Student: The target is a HyaD/HybD family hydrogenase maturation endopeptidase from Chloroflexota.

Target sequence: MTLETQKCCTLGNILVLGLGNILLQDEGVGVRVVEMLQAEYEFPSDVVIVDGGTLGLELLAYVENAERVVIVDAVEMNRTPGALVRLENSAIPAFITQKLSPHQVGLQDMLALAQLRGQMPRQVVLWGIQGASFDVSLELSPVIAAQVPVLAENVLQELSQWNVAVERIVQSCDSAIVR

Starting minibinder: VRRRRWDDLDARARALLQLNRAFQKLAAELIRQAKDGGASKRDLHEILDRAQQAQFQYLRENGDDALDDFVQ

The predicted pose of the binder on its target:
């Protein structure tokens, strides 16, 4: 009864998707951003945070069932390492097709298939970052590591525009010493 | 929005996340040991490829429902 009177406006299913291979240094940046978001924030049940890794079509069902998606991934755009790009909807496939890295095939295939099926979410946002190094390494390059908090904040801004209430897991107990 | 469908996807998303993390942890440990043993870049990439193939094979054998949902 109270729920009906409040007119619960379903925000719809929201997917935050981190892509890339954490074993290939900066290619793992999307996953690192998602890990930081999960460690530092609480999200409502409408939001699913997914470390997609290098999974391909296995992720398509999640993308097609979301009304809104934000993806974080390393992209090749021949710019200064750490440079950011925000792409939305049809701009994403157009951008990826022109500048593929060897490790972007899964993302391209998934988006192309969703588009072919007419099942793209209402809004898809890609926050991309130009990587610096892609050696076999578990550590992000310093310049990309410095951008992880910036990417995380950009994701939170997208969620805020979608009226998602996100609470920081703040270590206020550490601040309790300060008067 | 149908709650049951989303709840089902939540459960599967969590299982996929756990499986992905398990494979990533295993591959990371293998890479760490190989690097400590002086493996070449080619050898490290071979470890990556085999870890990915093992993950895909495992998902094919145990996670095929995600693909079945797709074909609708």
């Amino acid at each position: 009864m109270t729920l009906e009177t409040q007119k619960c406006c379903t925000l719809g299913n929201i997917l935050v998707l981190g892509l890339g291979n954490i074993l290939l240094q900066d290619e793992g940046v999307g996953v690192r951003v998602v890990e930081m978001l999960q460690a530092e924030y609480e999200f409502p049940s409408d939001v699913v945070i997914v470390d997609g890794g290098t999974l391909g079509l296995e992720l398509l069902a999640y993308v097609e069932n979301a009304e809104r998606v934000v993806i974080v991934d390393a992209v090749e755009m021949n710019r200064t390492p750490g440079a950011l790009v925000r792409l939305e909807n049809s701009a994403i496939p157009a951008f990826i097709t022109q500048k593929l890295s060897p490790h972007q095939v899964g993302l391209q295939d998934m988006l192309a298939l969703a588009q072919l099926r007419g099942q793209m979410p209402r809004q898809v946002v890609l926050w991309g970052i130009q990587g610096a190094s892609f050696d076999v390494s578990l550590e992000l390059s310093p310049v990309i590591a410095a951008q992880v908090p910036v990417l995380a904040e950009n994701v939170l801004q997208e969620l805020s525009q979608w009226n998602v209430a996100v609470e920081r897991i703040v270590q206020s107990c550490d601040s309790a010493i300060v008067r | 929005v149908r709650r049951r469908r989303w709840d089902d996807l939540d459960a599967r998303a969590r299982a996929l996340l756990q499986l992905n993390r398990a494979f990533q942890k295993l591959a990371a440990e293998l890479i760490r040991q190989a690097k400590d043993g002086g493996a070449s870049k080619r050898d490290l990439h071979e470890i990556l490829d085999r870890a990915q193939q093992a993950q895909f094979q495992y998902l094919r054998e145990n996670g095929d429902d995600a693909l079945d949902d797709f074909v609708q």

All structures and binding outcomes here are computed predictions, not assay measurements.

Binder R12 hydrogen-bonds through its backbone to target Y62, K35 bonds to target V136's backbone, and L67 has no lasting contact. Does R12->Q/K35->L/L67->N damage binding?

Tutor: It doesn't; predicted binding is stable. None of the new residues holds a contact, so both bonds seem dispensable. The starting design remains the current lead.

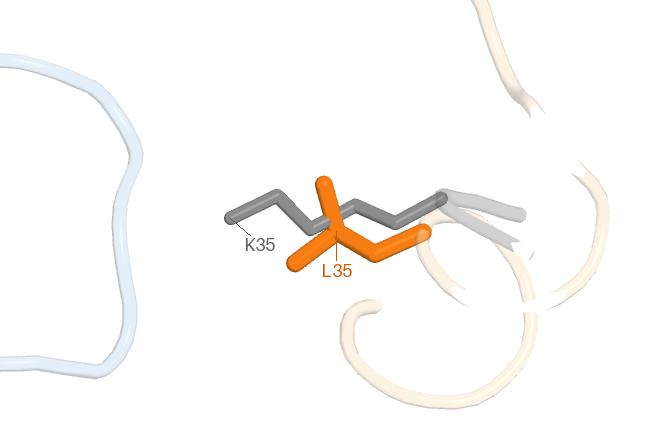
K35->L, with the old binder overlaid on the new pose; close-ups show old side chains gray, new ones orange and any target residues blue. Here and below, any dashes link polar atoms that lie close in one sampled model; the text goes by what most predictions agree on, which may be fewer bonds.

Student: Binder L17 rests against target V50 and D51. Would you keep L17->F or drop it?

Tutor: Drop it; predicted binding suffers. The ring touches target V50, L55 and L59 but leaves D51. A rigid aromatic may fit poorly here despite its hydrophobic neighbors.

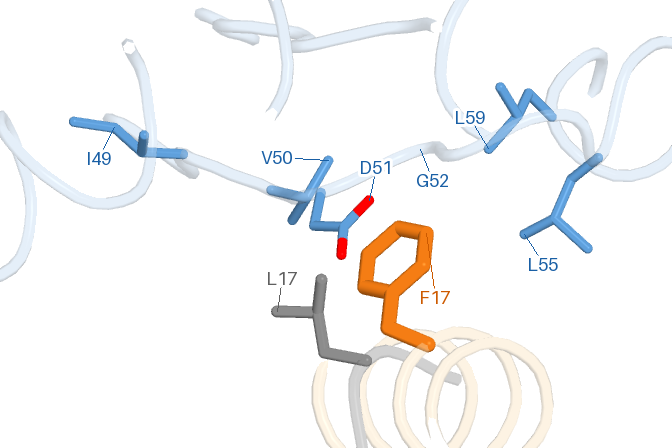
L17->F beside target V50, D51, L55 and L59.

Student: Binder W6 lies against target N13, D46 and V48, and R12 bonds to target Y62. Is W6->Q/R12->M a gain or a loss?

Tutor: A predicted loss. Neither replacement keeps a contact, and the binder shifts, its L9 leaving target N65 as L17 reaches target L55. Losing the broad tryptophan ring may matter, but neither mutation is isolated.

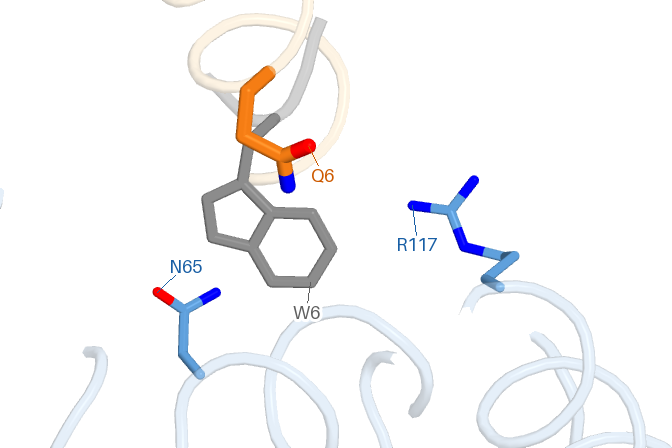
W6->Q near target N65 and R117, with the old binder overlaid on the new pose.

Student: Binder L9 contacts target Y62 and N65, R12 bonds to that tyrosine, and A27 grazes target L23. With only L9->I/R12->M/A27->I, would binding stay the same?

Tutor: No, it is expected to decrease. The mutant has no reliable pose, so contacts cannot explain why.

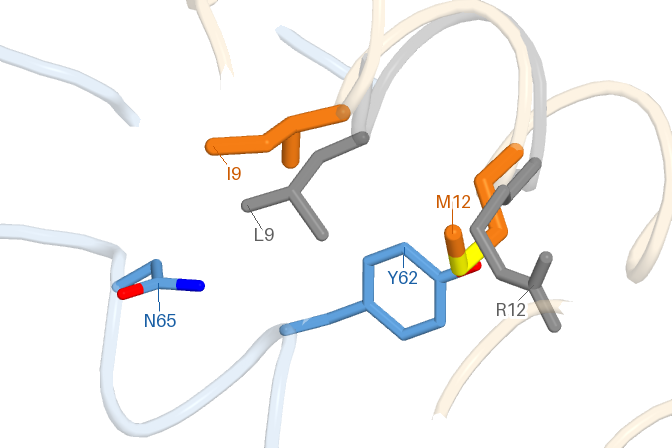
L9->I/R12->M near target Y62 and N65, overlaid on the earlier design's pose.

Student: Binder I31 sits against target L23 and V136, while L67 has no steady partner. Does I31->L/L67->D damage binding?

Tutor: It doesn't; modelled binding holds. Leucine keeps both contacts, suggesting either aliphatic shape suits this hydrophobic patch. The current lead stays.

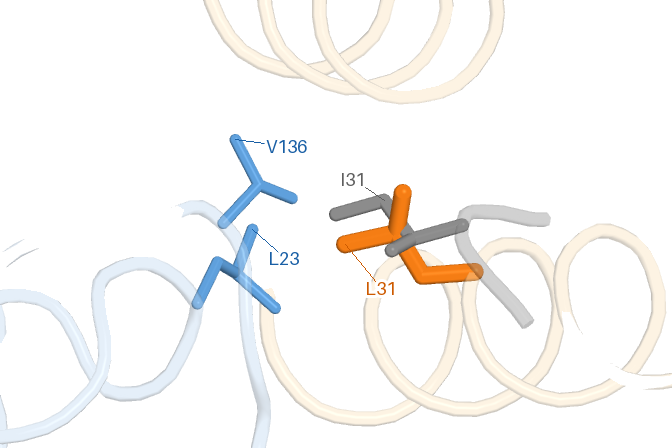
I31->L beside target L23 and V136.

Student: Binder R32 brushes target L138, L44 contacts target V136, and L48 meets target L23 and L24. Keep or drop R32->H/L44->T/L48->Y?

Tutor: Drop it; computed binding suffers. H32 loses contact and T44 only skims target V136, although Y48 retains both leucines and hydrogen-bonds to target N21. Thinner hydrophobic packing or tyrosine's bulk could outweigh that bond.

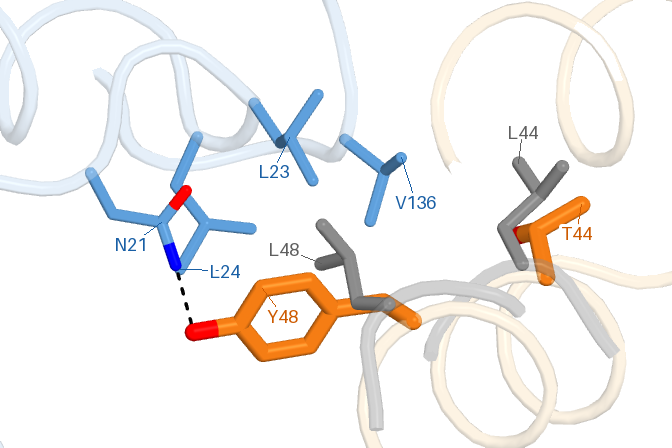
L44->T/L48->Y among target N21, L23, L24 and V136.

Student: Binder R5 grazes target N65, I31 contacts target L23 and V136, and A66 has no lasting contact. Is R5->N/I31->L/A66->R a gain or a loss?

Tutor: Seemingly neither; the prediction is a wash, and the current lead stands. N5 skims target N13 and N65, and L31 again preserves the packing. Binder R21 gains contact with target D51, while A13 stops leaning on target Y62.

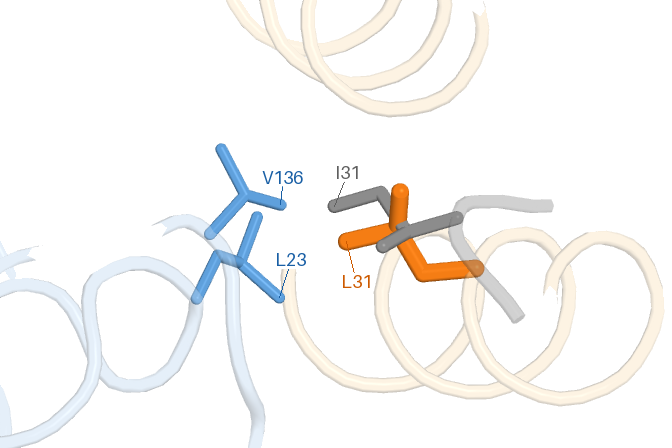
I31->L with target L23 and V136.

Student: Binder A13 nestles against target Y62 and bonds to it through its backbone, while N20 hydrogen-bonds to target D51. With only A13->K/N20->R, would binding stay the same?

Tutor: No, predicted binding falls, and no dependable pose emerges. Long, charged side chains may crowd sites that suit short ones, though either mutation could be responsible.

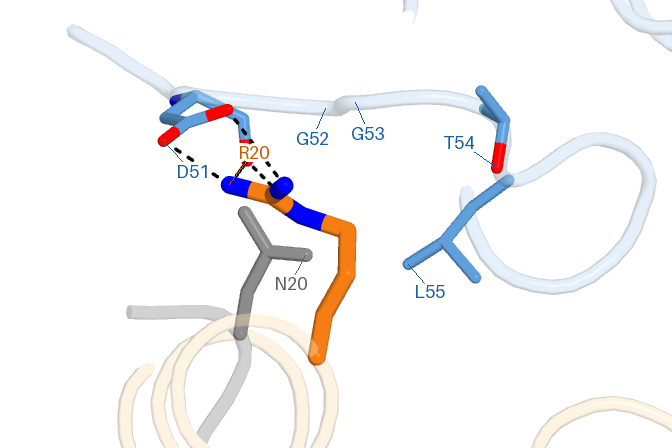
N20->R near target D51, T54 and L55.

Student: Binder L17 touches target V50 and D51, whereas D10 and F70 lack steady contacts. Does D10->R/L17->R/F70->A damage binding?

Tutor: It doesn't; predicted binding improves, making this the current lead. In a shifted pose, R10 bonds to target S45's backbone and lies along S45 and V48. R17 reaches target Q38, and A70 stays uninvolved. Binder N20 settles against target D51, while I31 leaves target L23. Arginine's reach plausibly helps, but no single mutation can take the credit.

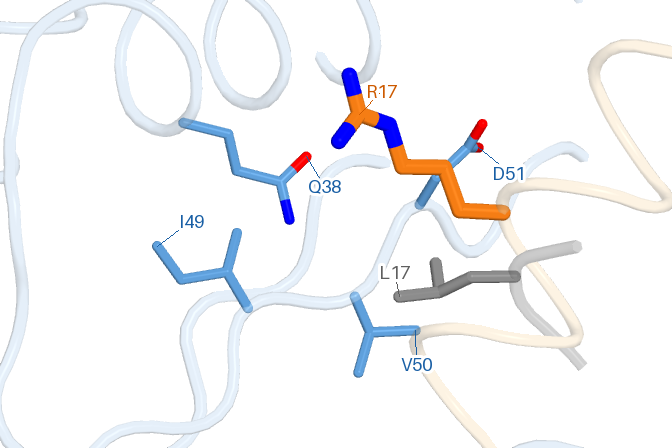
L17->R with target Q38, V50 and D51.

Student: Binder A13 still meets target Y62, and F56 rests on target L55. Keep or drop A13->V/F56->Y?

Tutor: Drop it; predicted binding suffers greatly. V13 touches target V50 and Y62, and Y56 moves to target E58. Binder R17, N20 and A28 lose their packing against target Q38, D51 and L138, respectively. Branched valine may lever the first helix away, though tyrosine could contribute.

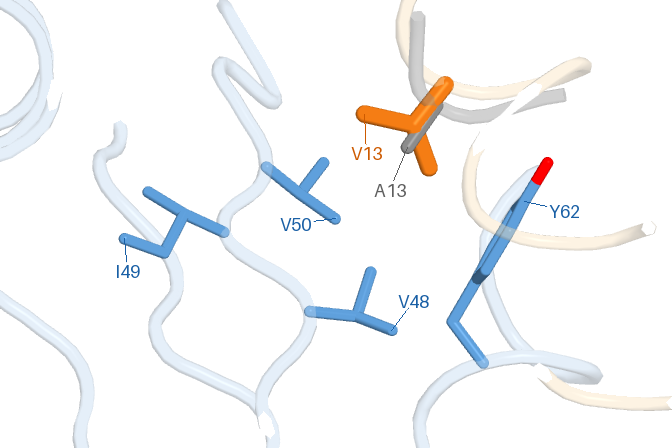
A13->V among target V48, V50 and Y62.

Student: Is F56->N alone, replacing that ring on target L55, a gain or a loss?

Tutor: Neither, as modelled, so it isn't adopted. N56 merely brushes target T54 and L55, and binder A13 loses its contacts with target Y62. The ring appears nonessential.

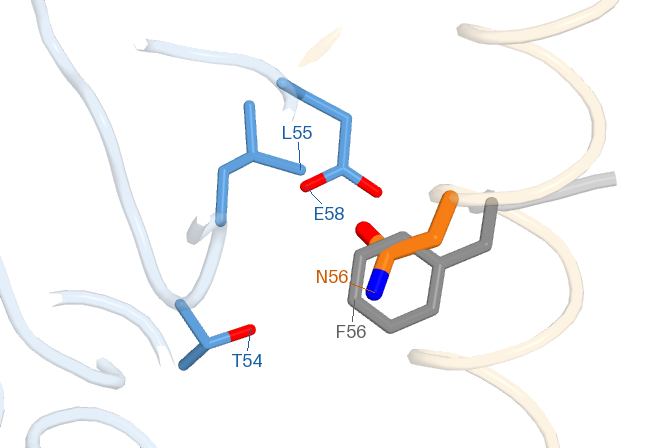
F56->N near target T54, L55 and E58.

Student: Binder R12 now leans on target Y62, and K41 forms a salt bridge with target D135. With only R12->N/K41->E, would binding stay the same?

Tutor: Yes, about the same in the prediction, leaving the current lead in place. N12 hydrogen-bonds to target Y62, while E41 puts a like charge near target D135. Either the bridge matters little or the new bond compensates.

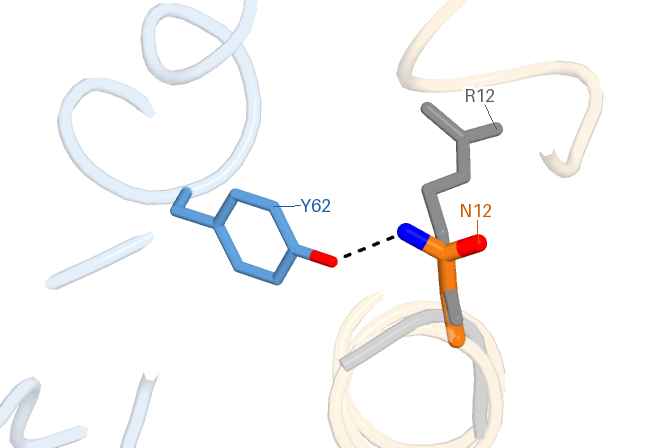
R12->N beside target Y62.

Student: Binder L9 contacts target A61, Y62 and N65, L16 touches target L55, and K41 pairs with target D135. Does L9->G/L16->I/K41->Y damage binding?

Tutor: It does; predicted binding drops sharply, with no trustworthy pose. Glycine removes a side chain and can loosen a helix, but this mutant cannot separate the three mutations.

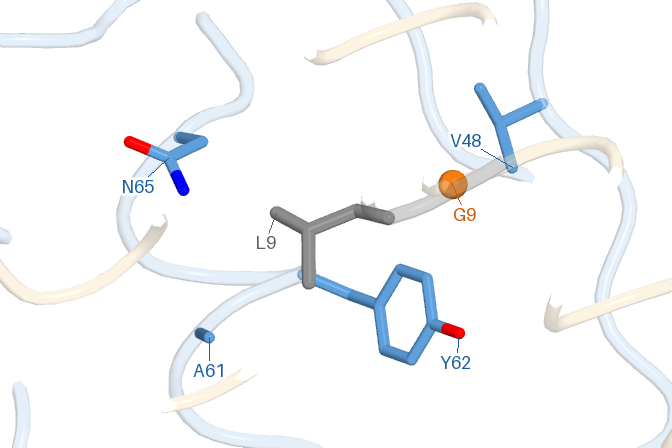
L9->G with target V48, A61, Y62 and N65.

Student: Binder Q52 only skims target N21 and T54. Keep or drop Q52->E?

Tutor: Either way; computed binding hardly shifts, so the current lead keeps glutamine. E52 skims the same residues, perhaps too lightly for its charge to matter. Binder R2 gains a salt bridge with target E67, without evident benefit.

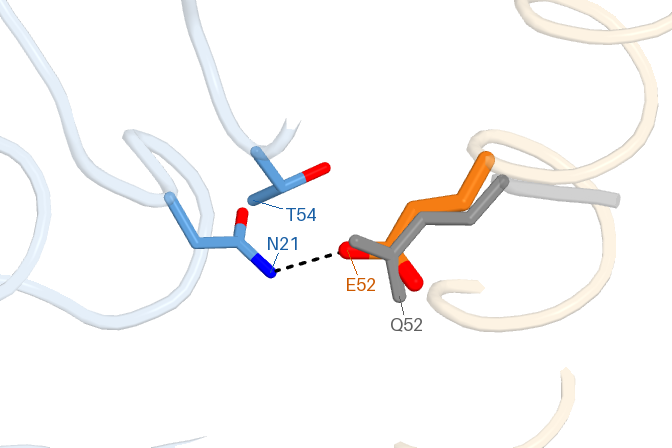
Q52->E near target N21 and T54.

Student: Is L9->G alone, removing the leucine against target A61, Y62 and N65, a gain or a loss?

Tutor: A large predicted loss, again without a reliable pose. This mutation suffices by itself, suggesting that leucine's packing, its support of the helix, or both are crucial.

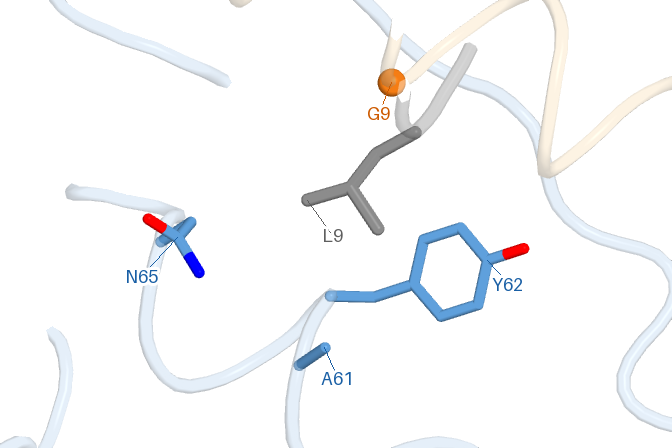
L9->G near target A61, Y62 and N65, overlaid on the earlier design's pose.

Student: Binder Q24 lies against target I22. If Q24->N were the only difference, would binding stay the same?

Tutor: No, it is predicted to increase, and this becomes the current lead. N24 still touches target I22. Farther away, binder R2 bonds to target E64's backbone and contacts target N65, while W6 reaches target L15. The shorter amide may let the helix seat better, though the local contact doesn't explain the gain.

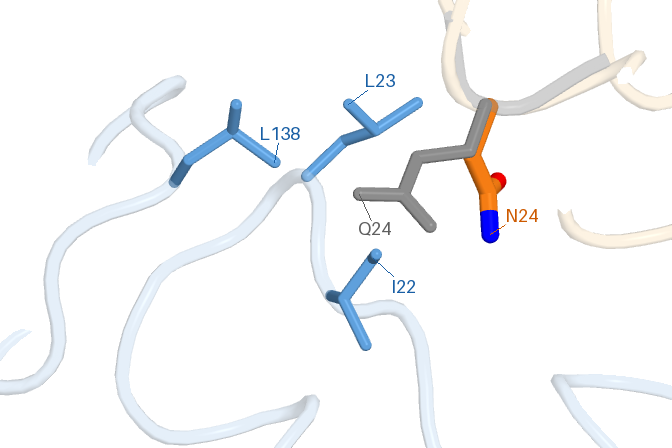
Q24->N with target I22, L23 and L138.

Student: Binder R4, in a loop, has no steady partner, and L48, in the second helix, meets target L23 and L24. Does R4->F/L48->V damage binding?

Tutor: It doesn't; modelled binding improves, and both mutations join the current lead. F4 rests on target A61, while V48 keeps both leucines and adds target V136. Binder A27 meets target L23, although R2 and R5 lose their packing with target N65, and W6 with target L15. Added hydrophobic contact at either mutated site could explain the gain.

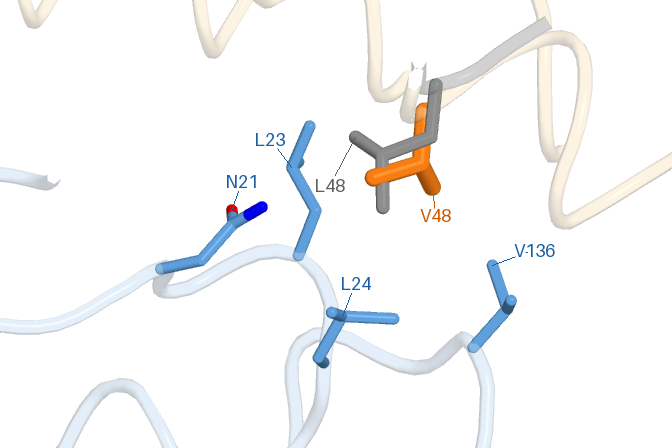
L48->V among target N21, L23, L24 and V136.

Student: Binder W6 now contacts target N13, I14, D46, V48, N65 and A66, also bonding to D46's backbone. Binder L16 touches target L55, and G37 has no lasting contact. Keep or drop W6->Q/L16->Q/G37->E?

Tutor: Either way; predicted binding is similar, so the current lead stays. Q6 retains target N13, D46, V48 and the backbone bond, adding a bond to N13. Q16 still touches target L55, E37 stays uninvolved, and R10 loses its bond to target S45. Glutamine's polar contacts may substitute for the ring here, unlike in the earlier W6->Q mutant.

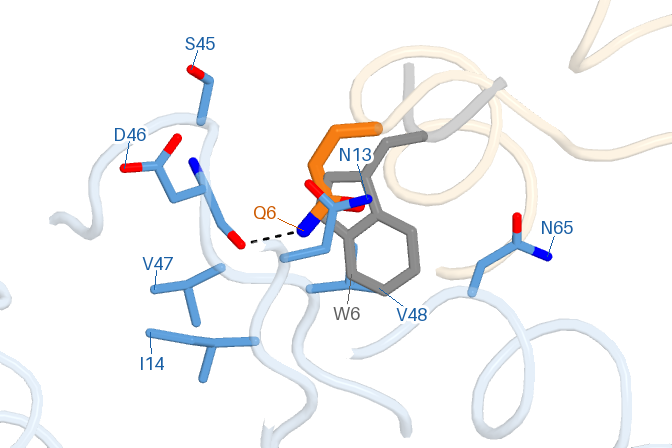
W6->Q among target N13, D46, V48 and N65.

Student: Which design is best overall?

Tutor: The one carrying R4->F/D10->R/L17->R/Q24->N/L48->V/F70->A. It is predicted to bind far better than the start, with a confidently modelled interface.

Final sequence: VRRFRWDDLRARARALRQLNRAFNKLAAELIRQAKDGGASKRDLHEIVDRAQQAQFQYLRENGDDALDDAVQ

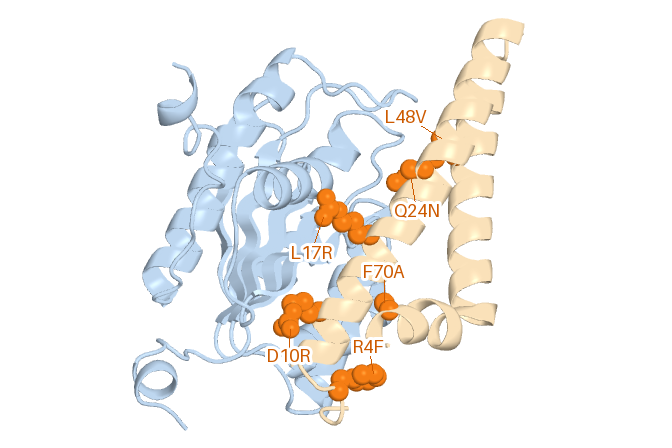
The final complex, with the target pale blue, the binder pale orange and side chains differing from the start as orange spheres.

Student: What does this target want from a binder?

Tutor: The predictions most clearly favor leucine at binder position 9, against target A61, Y62 and N65, and a short amide at 24, against target I22. Combined mutants suggest keeping small A13 beside target Y62, hydrogen-bonding N20 at target D51, and aliphatic residues at 31, 44 and 48 over the target's L23, L24 and V136 patch. Arginines at 10 and 17 and phenylalanine at 4 are favored as parts of combinations.

Binder positions 6, 12, 16, 35, 41, 52 and 56 tolerate some substitutions, depending on context. The predictions argue against glycine at 9 and phenylalanine at 17 and, less certainly, against extra bulk at 13, 20 or 48.